The target was a fungal peptidylprolyl isomerase.

Target sequence: MGVTVERLGGGDGQNFPKPGDKVTIHYSGTLKSNGNKFDASYDRNAPFTCTIGVGQVIKGWDEGVPQLSVGEKAKLHVTHDYAYGDRGFPPVIPAKSDLIFEVELLKIN

Starting nanobody (VHH), numbered sequentially along the chain: QVQLVESGGGLVQAGGSLRLSCAASGSIFSVAAEGWYRQAPGKQRELVAAISSKGEIEYADSVKGRFTLSRDNAKNTVYLQMNSLKPEDTAVYYCNVFNMIPYWGQGTQVTVSS

All structures and binding effects were predictions, drawn from the assessment of computer-generated interfaces rather than from measurement.

The first variant was p.Ala32Ile+p.Met100Leu+p.Pro102Asp. In the binder, CDR1 Ala32 had packed against target Asp39 and Val92, and CDR3 Pro102 against Phe89. Binder Met100 had contacted target Tyr27, Phe48, Ile58, Trp61 and Phe101, with a backbone hydrogen bond to Tyr84. The modelled interaction gained strength over the starting design, and this variant became the running best. Ile32 kept alanine's partners, Leu100 retained only Tyr27, Phe48 and Trp61, and Asp102 added a salt bridge to target Arg87 while still touching Phe89. Elsewhere, binder Tyr37 left Phe89 and replaced Gln44 as a hydrogen-bond partner of Arg87, and binder Ser30 gained a hydrogen bond to target Arg44. The salt bridge plausibly helped, although no mutation was isolated.

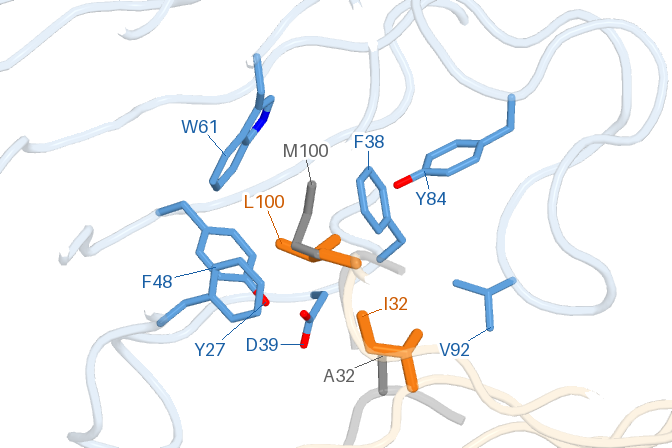
Binder p.Met100Leu and p.Ala32Ile (old side chains gray, new orange) with target residues in blue, including Tyr27, Asp39, Phe48, Trp61 and Val92. Dashes in these pictures mark polar contacts in a single prediction; some don't hold up in repeat predictions, and the text doesn't count them.

Next, p.Phe98Lys replaced a CDR3 ring that lay against target Tyr84 and Phe89. Binding dropped sharply, per the model, and the binder could not be placed reliably. A flexible, charged lysine was probably a poor substitute between aromatic neighbours.

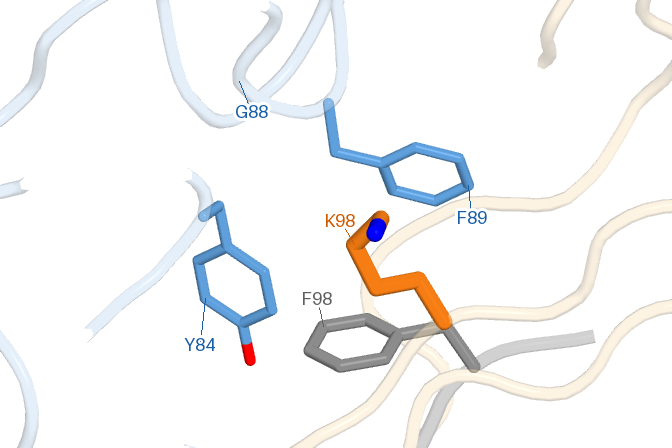
Binder p.Phe98Lys with target Tyr84, Gly88 and Phe89.

The variant p.Ile32Leu+p.Ile51Phe+p.Ile101Ser altered all three binding loops. Ile32 had contacted target Asp39 and Val92, Ile51 had grazed Pro91, and Ile101 had rested on Phe48 and Gln56. Predicted affinity went down steeply, with no dependable binding geometry. Serine may have removed useful nonpolar surface, but the other mutations could equally have contributed.

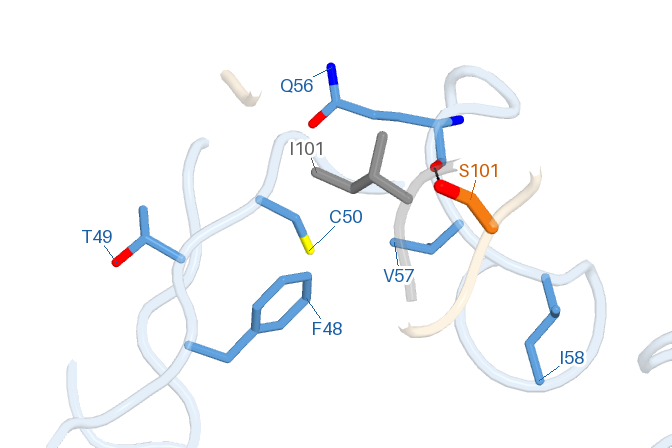
Binder p.Ile101Ser with target Phe48, Gln56 and Val57.

In p.Ala33Phe, the original CDR1 alanine lay just within reach of the target loop formed by Phe89, Pro90, Pro91 and Val92. Computed binding deteriorated greatly, and the complex became uncertain. The space beside this loop was probably too small for a phenyl ring.

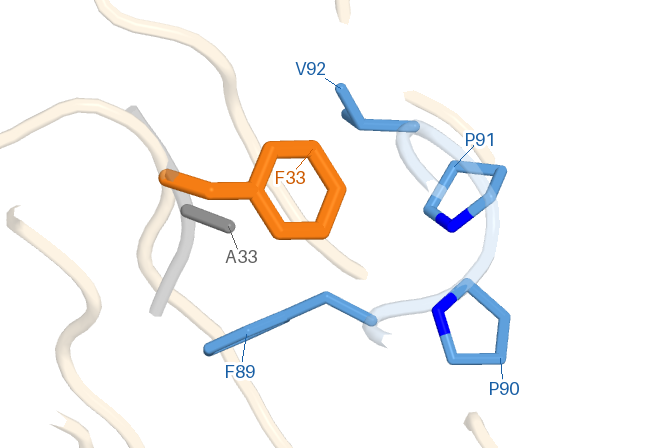
Binder p.Ala33Phe with target Phe89, Pro90, Pro91 and Val92.

The mutation p.Asp102Leu replaced the aspartate that paired with target Arg87 and touched Phe89. It was predicted to be strongly unfavorable for binding, and no reliable complex emerged. Leucine could not form the salt bridge, suggesting that charge pairing mattered more here than added hydrophobic surface.

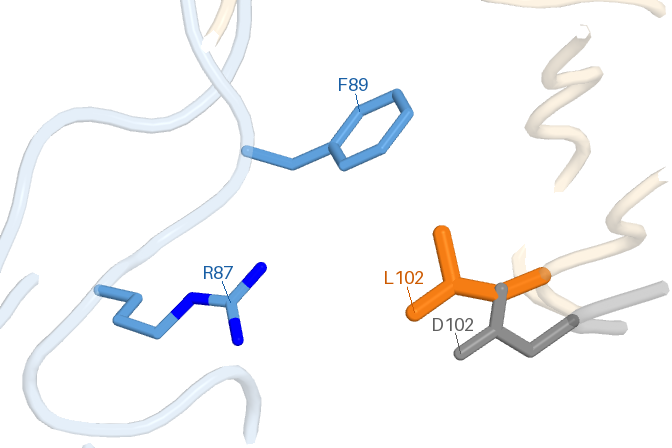
Binder p.Asp102Leu with target Arg87 and Phe89.

In p.Ile32Ala+p.Asn99Lys, the isoleucine contacting target Asp39 and Val92 reverted to alanine, and an asparagine that brushed target Phe48 became lysine. The modelled interaction lost much of its strength against the running best, leaving the binder's placement unresolved. Alanine had been compatible with the starting complex, which cast some suspicion on the lysine, but the effects were not separated.

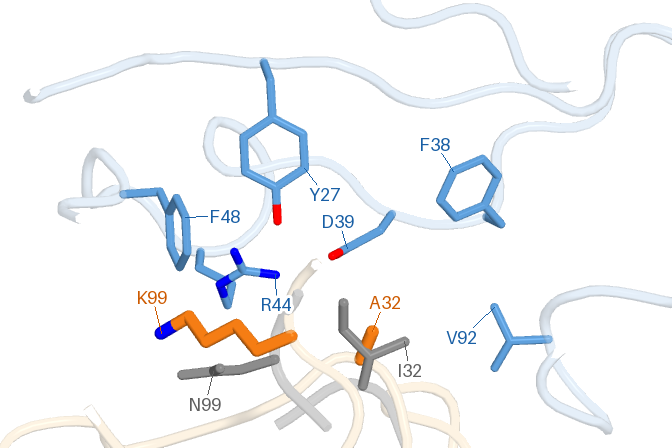
Binder p.Ile32Ala and p.Asn99Lys with target Asp39, Arg44, Phe48 and Val92.

The mutation p.Ser52Val changed a CDR2 serine that sat against target Pro91. Binding fell markedly, per the model, and no trustworthy arrangement was found. The branched valine may have crowded the proline, although the contacts did not establish a cause.

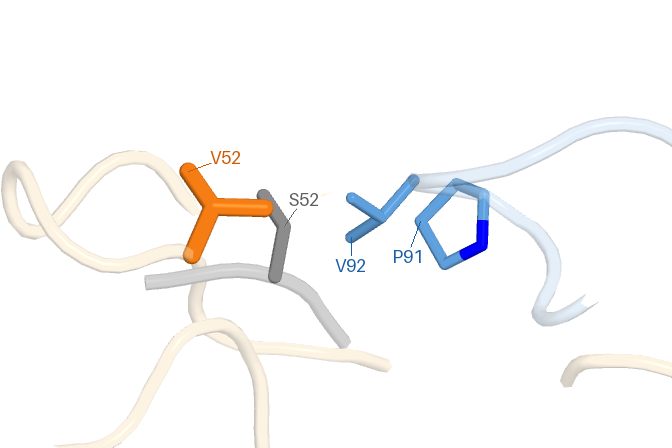
Binder p.Ser52Val with target Pro91 and Val92.

The variant p.Asn96Gly+p.Leu100Arg+p.Asp102Ser was confined to CDR3. Asn96 had hydrogen-bonded to target Arg87 and Asp102 had formed a salt bridge with it, both also touching Phe89, while Leu100 had occupied the pocket of target Tyr27, Phe48 and Trp61. Predicted affinity went far down, without a credible docked structure. Removing both partners of Arg87 and placing a charge in an aromatic pocket were each plausible causes.

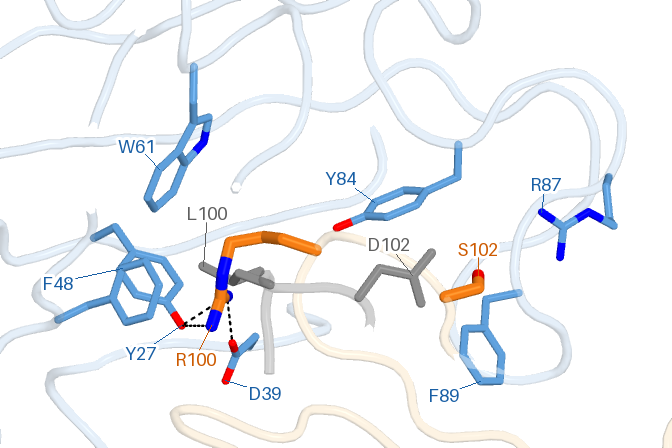
Binder p.Leu100Arg and p.Asp102Ser with target Tyr27, Phe48, Trp61, Arg87 and Phe89.

In p.Glu56Asp+p.Leu100Ala, two binder side chains were shortened: the CDR2 glutamate against target Pro91 and the leucine among target Tyr27, Phe48 and Trp61. Computed binding deteriorated severely. Asp56 hardly reached Pro91, and Ala100 retained only Phe48. An underfilled pocket was the likelier explanation.

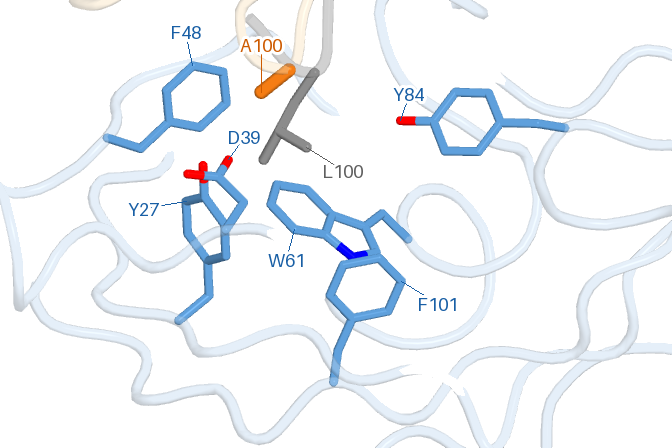
Binder p.Leu100Ala with target Tyr27, Phe48 and Trp61.

The variant p.Asn96Gln+p.Phe98Leu+p.Ile101Glu replaced binder residues that had contacted, respectively, target Arg87 and Phe89, Tyr84 and Phe89, and Phe48 and Gln56. The combination was predicted to be highly unfavorable and gave no well-defined complex. A displaced amide, a lost aromatic ring or a carboxylate beside Phe48 could each have been responsible.

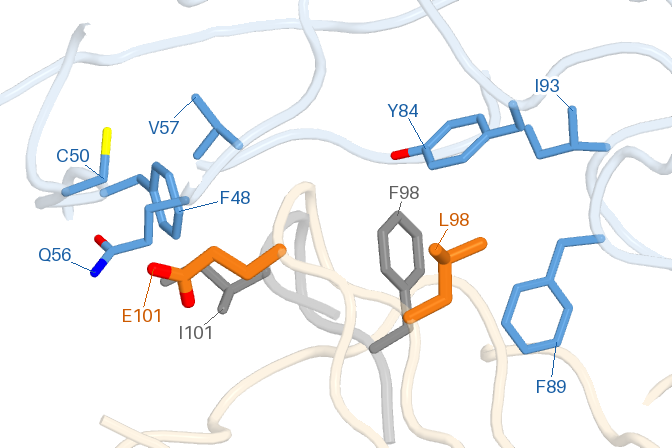
Binder p.Ile101Glu and p.Phe98Leu with target Phe48, Gln56, Tyr84 and Phe89.

In p.Phe98Tyr+p.Leu100His, polar rings replaced the phenylalanine against target Tyr84 and Phe89 and the leucine against target Tyr27, Phe48 and Trp61. The modelled interaction was far weaker than that of the running best. Yet Tyr98 kept its packing and hydrogen-bonded to Tyr84, while His100 kept leucine's partners, reached target Phe101 and hydrogen-bonded to Tyr27 and Asp39. These contacts did not explain the loss. Burying polar groups, particularly histidine, may have cost more than the new bonds returned.

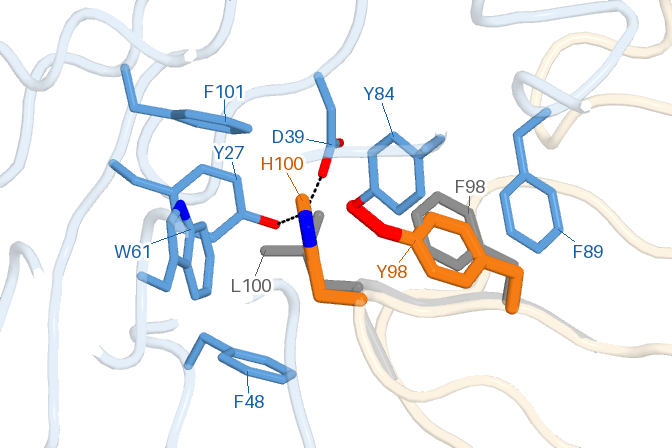
Binder p.Leu100His and p.Phe98Tyr with target Tyr27, Asp39, Trp61, Tyr84 and Phe89.

The mutation p.Glu56Asp was then tested alone, shortening the binder glutamate that lay on target Pro91. Binding held about steady, per the model, and the running best was unchanged. Aspartate made only marginal contact with Pro91, so this packing appeared dispensable. The result also pointed to p.Leu100Ala as the main cause of the earlier double variant's decline.

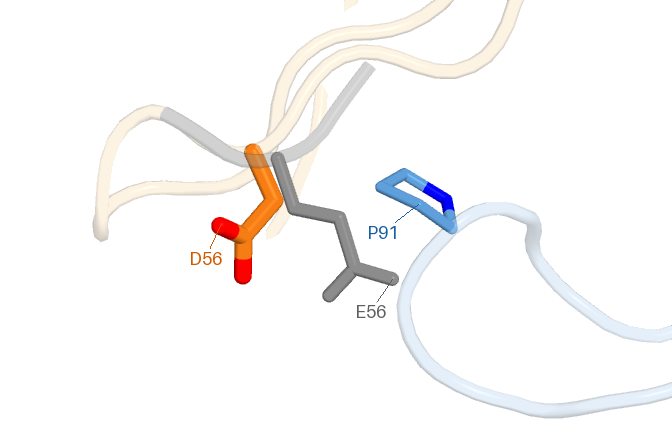
Binder p.Glu56Asp with target Pro91.

In p.Ile51Thr, the original CDR2 isoleucine only skimmed target Pro91. Predicted affinity stayed essentially the same, and the mutation was not kept. Threonine was equally peripheral, consistent with this side chain contributing little to the interface.

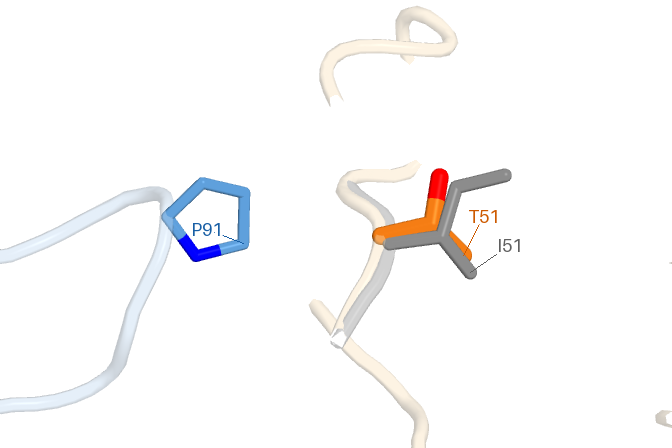
Binder p.Ile51Thr with target Pro91.

The variant p.Glu56Lys+p.Phe98Trp reversed the binder's charge beside target Pro91 and enlarged the ring that contacted target Tyr84 and Phe89. Computed binding improved, and both mutations entered the running best. Lys56 still packed on Pro91, whereas Trp98 kept phenylalanine's partners, extended to target Val92 and Ile93, and hydrogen-bonded to Tyr84. The indole's broad surface and hydrogen-bond donor offered a plausible explanation, although a contribution from the lysine could not be excluded.

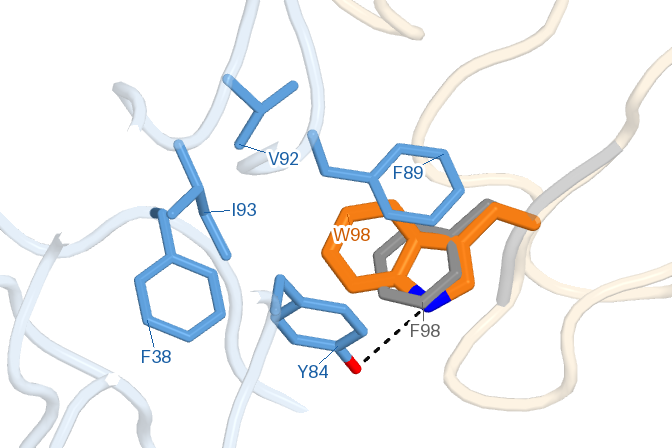
Binder p.Phe98Trp with target Tyr84, Phe89, Val92 and Ile93.

The mutation p.Ala33Val replaced an alanine that now rested against target Phe89. It was predicted to be favorable for binding and was carried forward. Val33 contacted target Phe89, Pro91 and Val92. Binder Ile32 and Trp98 both lost contact with Val92, and Trp98 gained target Phe38. Valine apparently filled a small hydrophobic gap that alanine had left open and phenylalanine had overfilled.

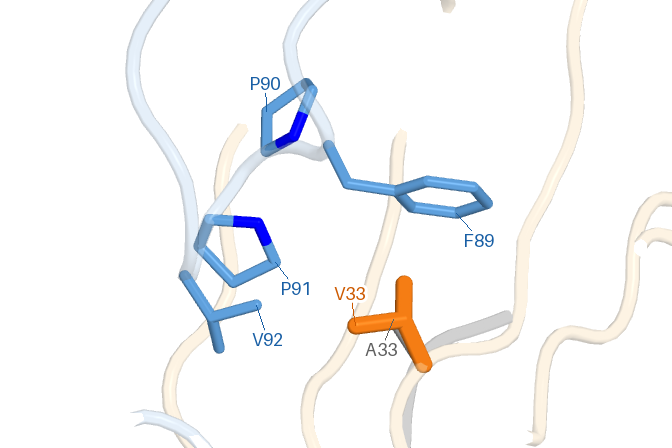
Binder p.Ala33Val with target Phe89, Pro90, Pro91 and Val92.

In p.Ile51Gly, the binder side chain at the fringe of target Pro91 was removed altogether. The modelled interaction roughly kept the strength of the running best, which was retained. Glycine also lay at the margin of Pro91, reinforcing the inference that the interface did not need this side chain.

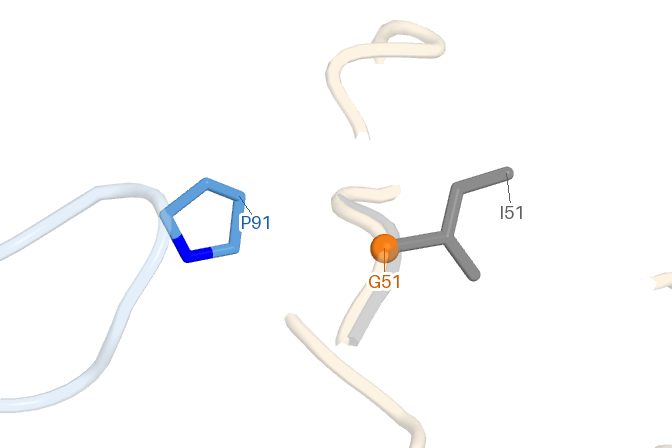
Binder p.Ile51Gly with target Pro91.

The variant p.Ser30Gly+p.Glu58Lys+p.Ile101His changed one residue in each binding loop. Ser30 had packed against and hydrogen-bonded to target Arg44, Glu58 had touched Pro91, and Ile101 had contacted Phe48 and Gln56. Binding dropped, per the model. Gly30 scarcely reached Arg44, Lys58 contacted Pro90 as well as Pro91, and His101 kept Gln56 but lost Phe48. The lost contacts or the charge reversal could have accounted for the decline.

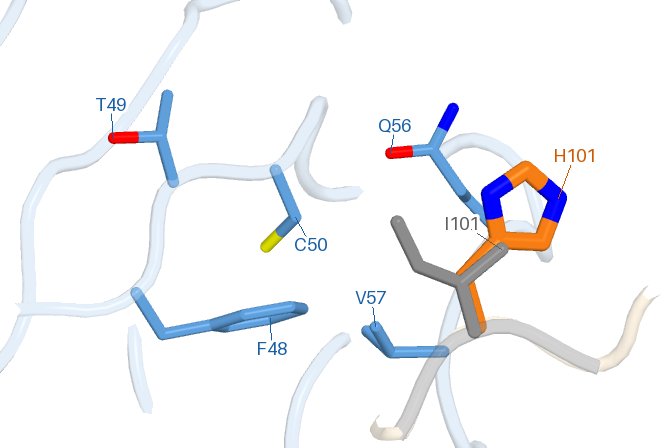
Binder p.Ile101His with target Phe48, Gln56 and Val57.

The mutation p.Ser30Gly was then examined alone, removing the serine bonded to target Arg44. Predicted affinity stayed about the same, and the running best stood. Glycine kept only a faint contact with Arg44, so the hydrogen bond appeared to add little. The preceding decline therefore more likely arose from p.Ile101His, p.Glu58Lys or both.

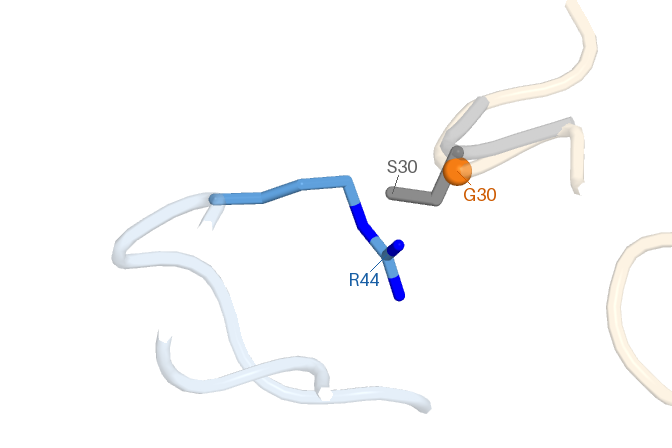
Binder p.Ser30Gly with target Arg44.

The best design overall was p.Ala32Ile+p.Ala33Val+p.Glu56Lys+p.Phe98Trp+p.Met100Leu+p.Pro102Asp. It was predicted to bind far better than the starting nanobody, and its interface was modelled with confidence.

Final sequence: QVQLVESGGGLVQAGGSLRLSCAASGSIFSVIVEGWYRQAPGKQRELVAAISSKGKIEYADSVKGRFTLSRDNAKNTVYLQMNSLKPEDTAVYYCNVWNLIDYWGQGTQVTVSS

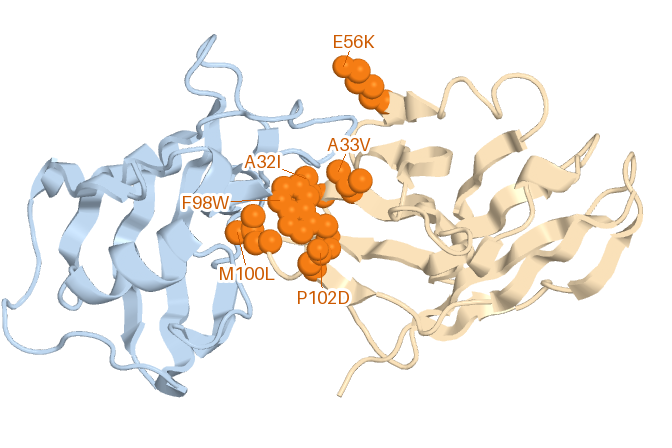
The whole final complex, with the target pale blue, the binder pale orange and side chains differing from the start shown as orange spheres.

The predictions favored an interface carried mainly by CDR3. At binder position 100, they favored a sizeable nonpolar side chain such as leucine in the pocket of target Tyr27, Phe48 and Trp61. At position 98, they favored a large aromatic ring against target Tyr84 and Phe89, with tryptophan in the best design. Target Arg87 was best served by an acidic residue at binder position 102, accompanied by hydrogen bonds from binder Asn96 and Tyr37. The target loop from Phe89 to Val92 suited compact side chains, namely valine at binder position 33 and serine at 52. Binder Ile101 against target Phe48 also seemed worth keeping, although it was only ever changed alongside other residues.

Binder positions 30, 51 and 56 tolerated the single substitutions tested. The predictions disfavored lysine at 98, leucine at 102, phenylalanine at 33 and valine at 52 and, on evidence from combined mutations, small, polar or charged residues at 100. They also gave no support to adding hydrogen bonds at the cost of nonpolar packing in the aromatic pocket.